Researcher: The target is the FKBP-type PPIase domain of Aquifex aeolicus trigger factor: GDMLVVEYEVEEIGGEGEKVKQETSVILGQGMLRPEVEEALKGKKVGEEVELKELPLYDQEGKEVGKVNIKIKIKEIKKKVLP

The starting nanobody, numbered sequentially, is: EVQLLESGGGEVQPGGSLRLSCAASGFTIRNYIMSWYRQAPGKQREWVSTILGSGSTSYAESVKGRFTISRDNAKNTLYLQMSSLRAEDTAVYYCAAQDYAVLYRNPYSEESYQYWGQGTLVTVKP

Predicted complex (target, then binder):
Amino acid sequence: GDMLVVEYEVEEIGGEGEKVKQETSVILGQGMLRPEVEEALKGKKVGEEVELKELPLYDQEGKEVGKVNIKIKIKEIKKKVLP
Amino acid sequence: EVQLLESGGGEVQPGGSLRLSCAASGFTIRNYIMSWYRQAPGKQREWVSTILGSGSTSYAESVKGRFTISRDNAKNTLYLQMSSLRAEDTAVYYCAAQDYAVLYRNPYSEESYQYWGQGTLVTVKP
């Protein structure tokens, strides 16, 4: 799938930390993204922003340990480059 | 430059206590998910404990009730207070950090952690 360069901002519910925007690259269609995130990014264009609220966080034993709100802005879309 | 530096390891008798420290530089630990992992000789590295930016904590069942994760945000330092130590707690203990890699299906998996310390050895005598 396409590679998206996104800027995202995470707010942990109950957190006291400063919201810091982060930039990363994600690849759609490889099963690595949370389903909610992948669905929200499908069909979006550069400059569009999506918001996901109250997403659960789980520890490695499957217990919910917190929740986050995420705001994602699409900065760049790069088409898949085949070898 | 991001660095995590563990200290406080050593030898201890069964039932004893140790406090591990992890001094962080190059980032503010309050904004990160911080964890302790450990690796015994010949075994895979395993998760021990996590503290979120909110202060919420979680523990592997094998250490619950015996270990306490905490942090001092003013000193930018993560701690692991270990008590009631057992021989099976013998391992190299690692501090790890991630910047809320929450877009991914498994944000707490070992692969989601971007920064790792060098480790500090804890030996619990048989």

Modeller: All structures and outcomes here are computed predictions, unchecked by experiment.

Researcher: Binder L103 packs against target Y8, V37, I70 and I72. How does L103N affect binding?

Modeller: Very negatively, the prediction says. No reliable pose emerges, probably because polar asparagine suits this hydrophobic pocket poorly.

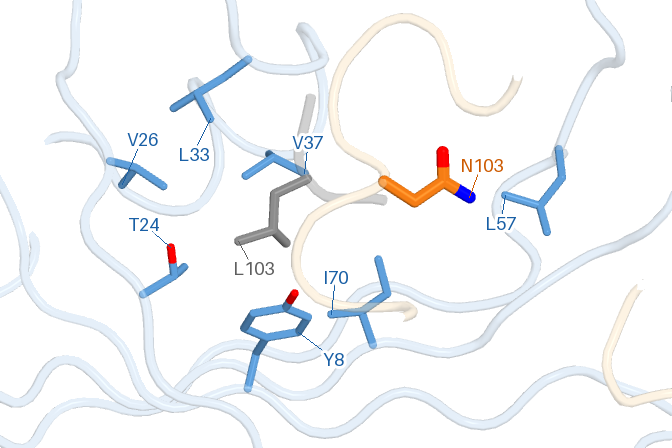
L103N overlaid on the earlier pose near target Y8, V37 and I70, with the old side chain gray, the new orange and target residues blue. Here and below, any dashes link polar atoms that lie close in one sampled model; the text goes by what most predictions agree on, which may be fewer bonds.

Researcher: Binder G53 hydrogen-bonds to target E12, and R105 to target G31 and M32. Does G53K+R105W improve affinity?

Modeller: No, predicted affinity is far poorer. The pose is uncertain; either bulkier residue might crowd the interface.

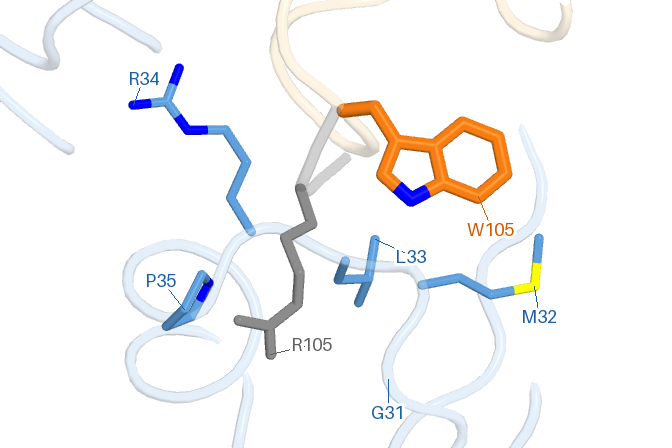
R105W beside target G31, M32 and P35.

Researcher: Binder Y104 rests on target V26, M32 and L33. True or false: Y104P changes binding very little.

Modeller: True, as modelled. Proline only grazes target M32 and R34, and some contacts elsewhere disappear, so the aromatic ring seems dispensable. Without a gain, Y104 stays.

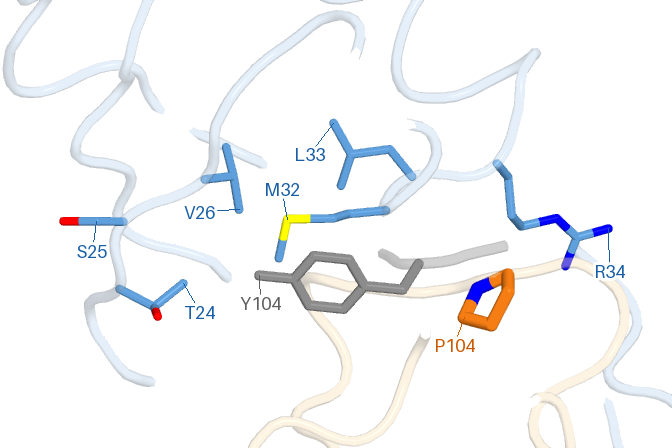
Y104P near target V26, M32 and R34.

Researcher: Binder L103 fills its pocket, while E110 brushes target Q60. Is L103F+E110Q a better binder than the starting design?

Modeller: No, it is predicted to be poorer. F103 reaches target T24 and V26 but loses I70, binder Y104 leaves target V26, and Q110 makes no lasting contact. The ring may fit awkwardly, though either mutation could be responsible.

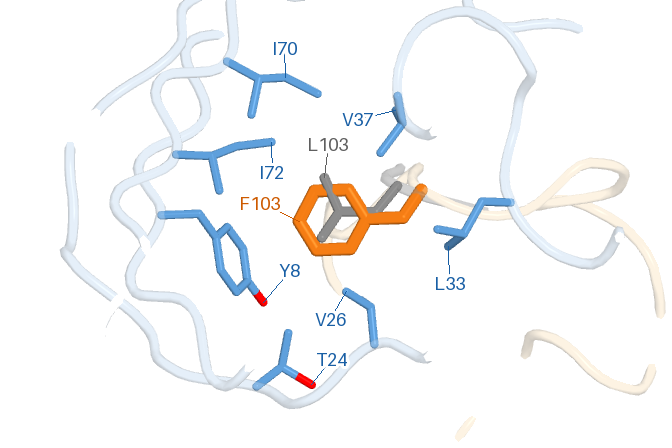
L103F among target Y8, V26 and I70.

Researcher: Binder D99 lies against target Q22, bonding to it through the backbone. Would D99R hurt the binder's grip?

Modeller: No, the predicted grip improves. R99 keeps that bond and packs against target V20, although binder Y100 and Y108 shed contacts. Arginine's longer reach may help. This becomes the best design so far.

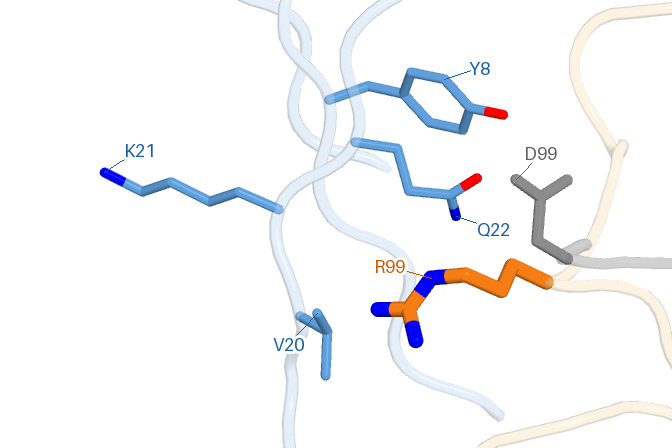
D99R beside target V20 and Q22.

Researcher: Binder N31 hydrogen-bonds to target E18's backbone, and S54 to target E12 through both backbone and side chain. Does adding N31H+S54Q tighten or loosen binding?

Modeller: It loosens greatly in the prediction. H31 bonds to target E18, but Q54 loses the side-chain bond to target E12, which binder L52 also leaves. Disruption there is plausible, but neither mutation is isolated.

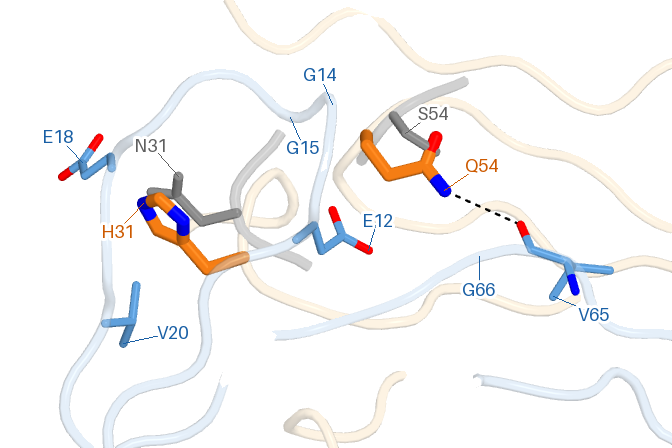
S54Q and N31H near target E12, E18 and V65.

Researcher: Binder R105 bonds to the target backbone at G31, M32 and L33 and touches target P35. What impact does R105K have?

Modeller: A negligible one is expected. Lysine keeps the bonds to target G31 and M32 and leans on L33, which apparently suffices. R105 stays.

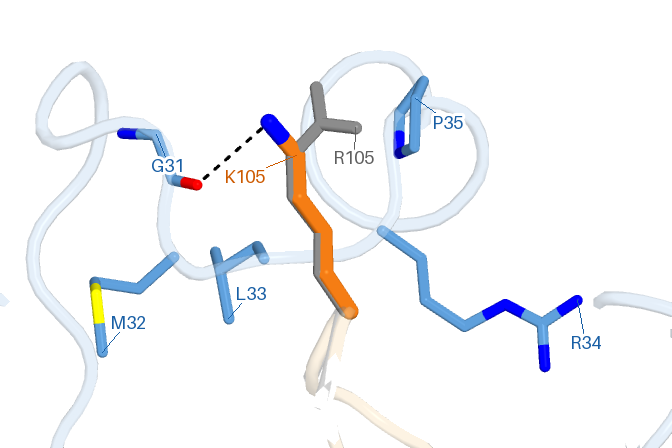
R105K alongside target G31, M32 and L33.

Researcher: Binder Y100 touches target V10 and L57 and bonds to E12; binder Y108 lies along target Y58 to Q60. Does Y100H+Y108N give better affinity?

Modeller: No, computed affinity is much poorer, with no dependable pose. Shrinking both tyrosines probably sacrifices packing, though their shares are unknown.

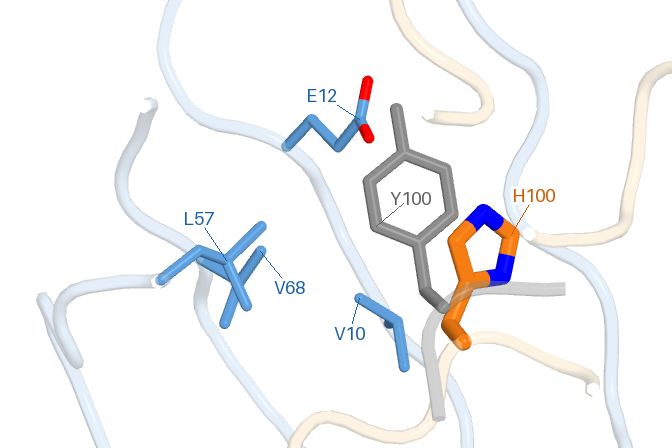
Y100H near target V10, E12 and L57.

Researcher: Binder V102 nestles against target V10, L57, V68 and I70. True or false: V102W changes binding very little.

Modeller: False; predicted binding deteriorates. W102 loses target I70, and binder Y100 loses its bond to target E12. Tryptophan seems too large to fit without disturbing its neighbours.

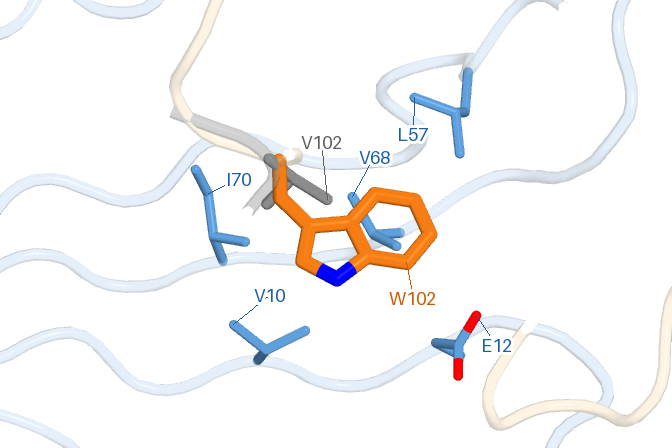
V102W among target V10, L57 and I70.

Researcher: Binder S54 bonds to target E12 and touches G14. Is S54T a better binder than the best design so far?

Modeller: No, a poorer one by prediction. T54 keeps the side-chain bond to target E12 but loses the backbone one. Its extra methyl may shift the loop.

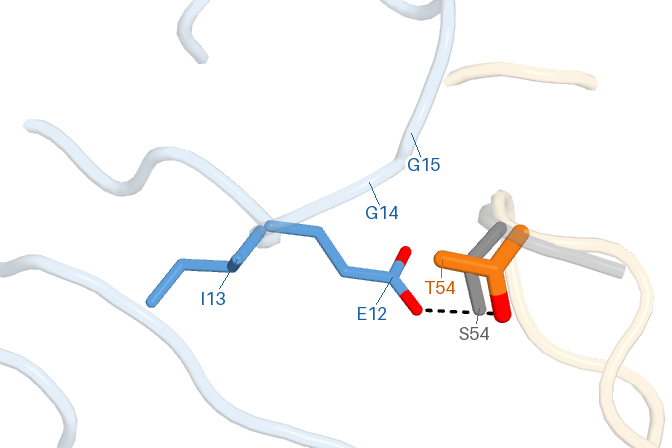
S54T beside target E12 and G14.

Researcher: Binder S56 hydrogen-bonds to target V65's backbone. Would S56R weaken the grip?

Modeller: No, binding is expected to hold steady. R56 instead forms a salt bridge with target E12 and bonds to target I13's backbone, apparently an even trade. S56 stays.

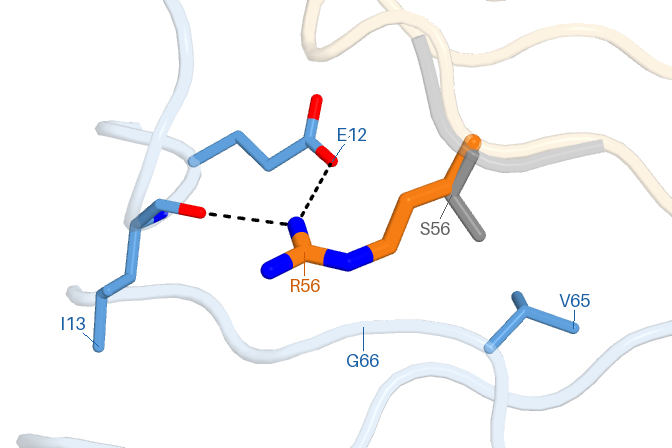
S56R near target E12, I13 and V65.

Researcher: Binder S58 touches target D59, and Y108 bonds to target Y58's backbone. With S58H+Y108T, is binding tightened or loosened?

Modeller: Sharply loosened, as modelled. H58 moves to target V65, while T108 bonds to target Q60 but leaves Y58. Added bulk at binder position 58 or lost packing at 108 could explain it.

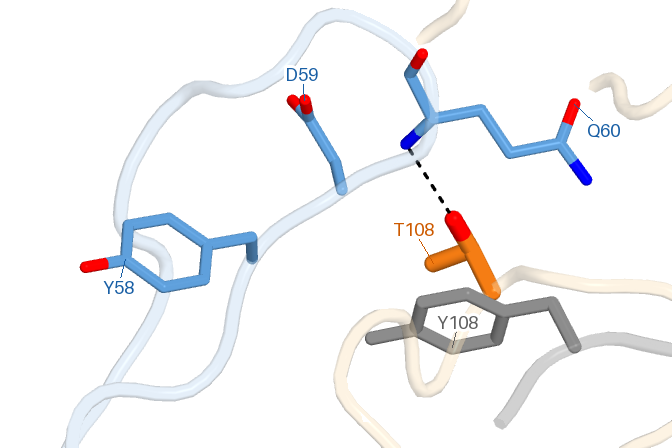
Y108T beside target Y58, D59 and Q60.

Researcher: Binder G53 bonds to target E12, while Y104 contacts target S25, V26, M32 and L33. How would you describe the impact of G53N+Y104L?

Modeller: Negative, according to the prediction. N53 keeps its backbone bond, and L104 retains only target M32. Since proline is tolerated at 104, losing glycine's flexibility is the likelier cause, but that is unproven.

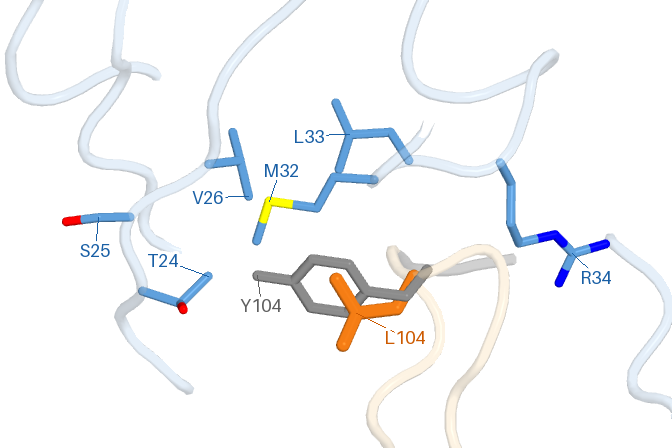
Y104L near target V26, M32 and L33.

Researcher: Binder Y108 lies along target Y58, D59 and Q60. Does Y108I raise affinity?

Modeller: No, predicted affinity is about equal, so Y108 stays. Isoleucine touches only target Y58, while binder E61 gains a salt bridge with target K63. A smaller hydrophobic residue seems adequate.

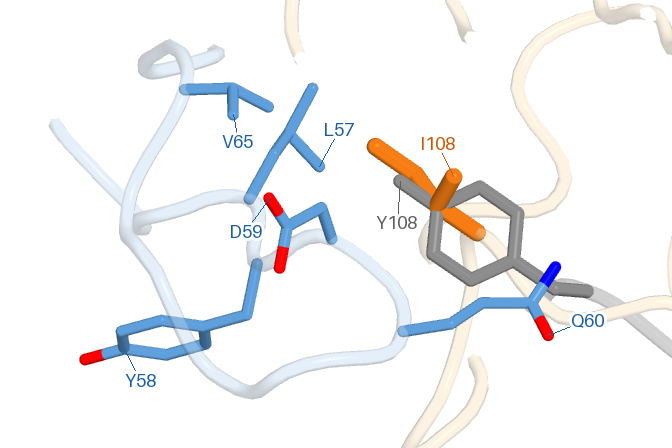
Y108I alongside target Y58, D59 and Q60.

Researcher: Binder R105 holds the target backbone from G31 to L33, and Y108 covers target Y58 to Q60. True or false: R105K+Y108L changes binding very little.

Modeller: False; modelled binding improves, and both join D99R in the best design so far. K105 bonds as before, while L108 touches target Y58 and bonds through its backbone to Q60. Binder Y100 and V102 gain backbone bonds to target Y8 and R34, respectively. As R105K alone is neutral, leucine probably helps the loop settle, at least alongside lysine.

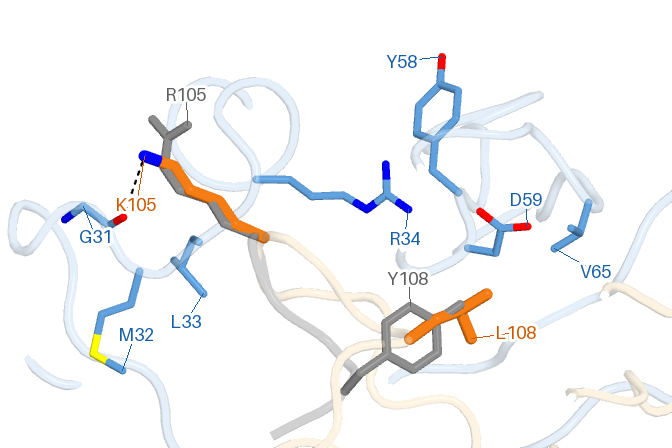
R105K and Y108L near target G31, M32 and Y58.

Researcher: Binder N31 now only skims target E18 and V20, and S109 skims target Q60. Is N31M+S109I a better binder than the best design so far?

Modeller: Yes, it is predicted to be better, and both are kept. M31 packs against target E18 and V20, and binder R30 gains a salt bridge with target E18. I109 still hardly reaches target Q60, and binder L108 leaves target Y58. The contacts suggest methionine's packing helps, but neither mutation is isolated.

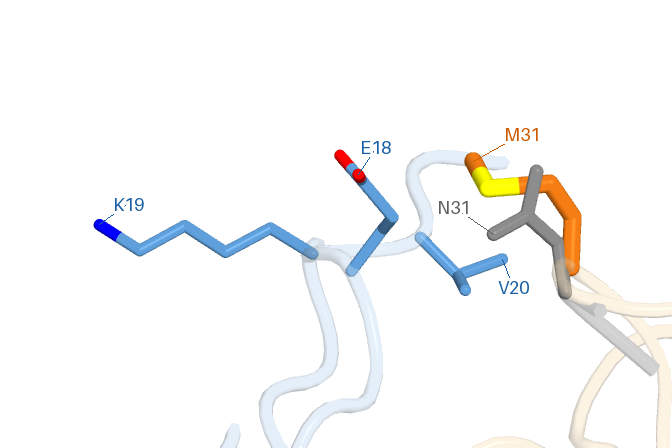
N31M beside target E18 and V20.

Researcher: Which design is best overall?

Modeller: N31M+D99R+R105K+Y108L+S109I, with a confident pose and far better predicted binding than the start: EVQLLESGGGEVQPGGSLRLSCAASGFTIRMYIMSWYRQAPGKQREWVSTILGSGSTSYAESVKGRFTISRDNAKNTLYLQMSSLRAEDTAVYYCAAQRYAVLYKNPLIEESYQYWGQGTLVTVKP

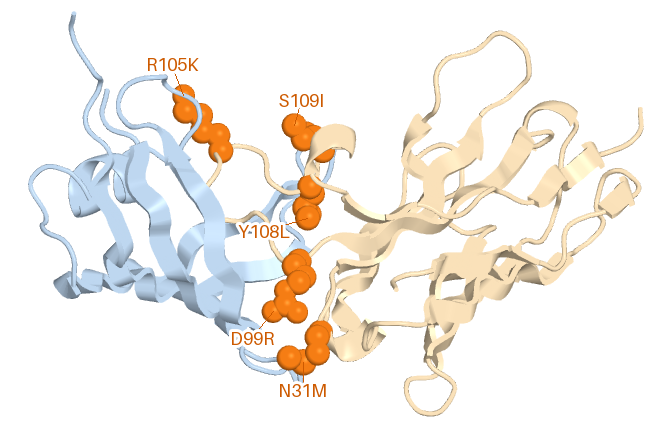
The final complex, with the target pale blue, the binder pale orange and mutated side chains as orange spheres.

Researcher: What does this target want from a binder?

Modeller: The predictions favor a hydrophobic CDR3 core of moderate size: valine at 102 against target V10, L57 and I70, and leucine at 103 in the pocket of target Y8, V37, I70 and I72. They also favor keeping binder G53, S54 and Y100 hydrogen-bonded to target E12.

Around that core, they favor arginine at binder position 99, lysine at 105 paired with leucine at 108, and methionine at 31 paired with isoleucine at 109. Binder positions 56 and 104 appear more forgiving. They argue against a polar residue at 103, a bulky ring at 102, and extra bulk at 53 or 54, where even S54T costs predicted affinity.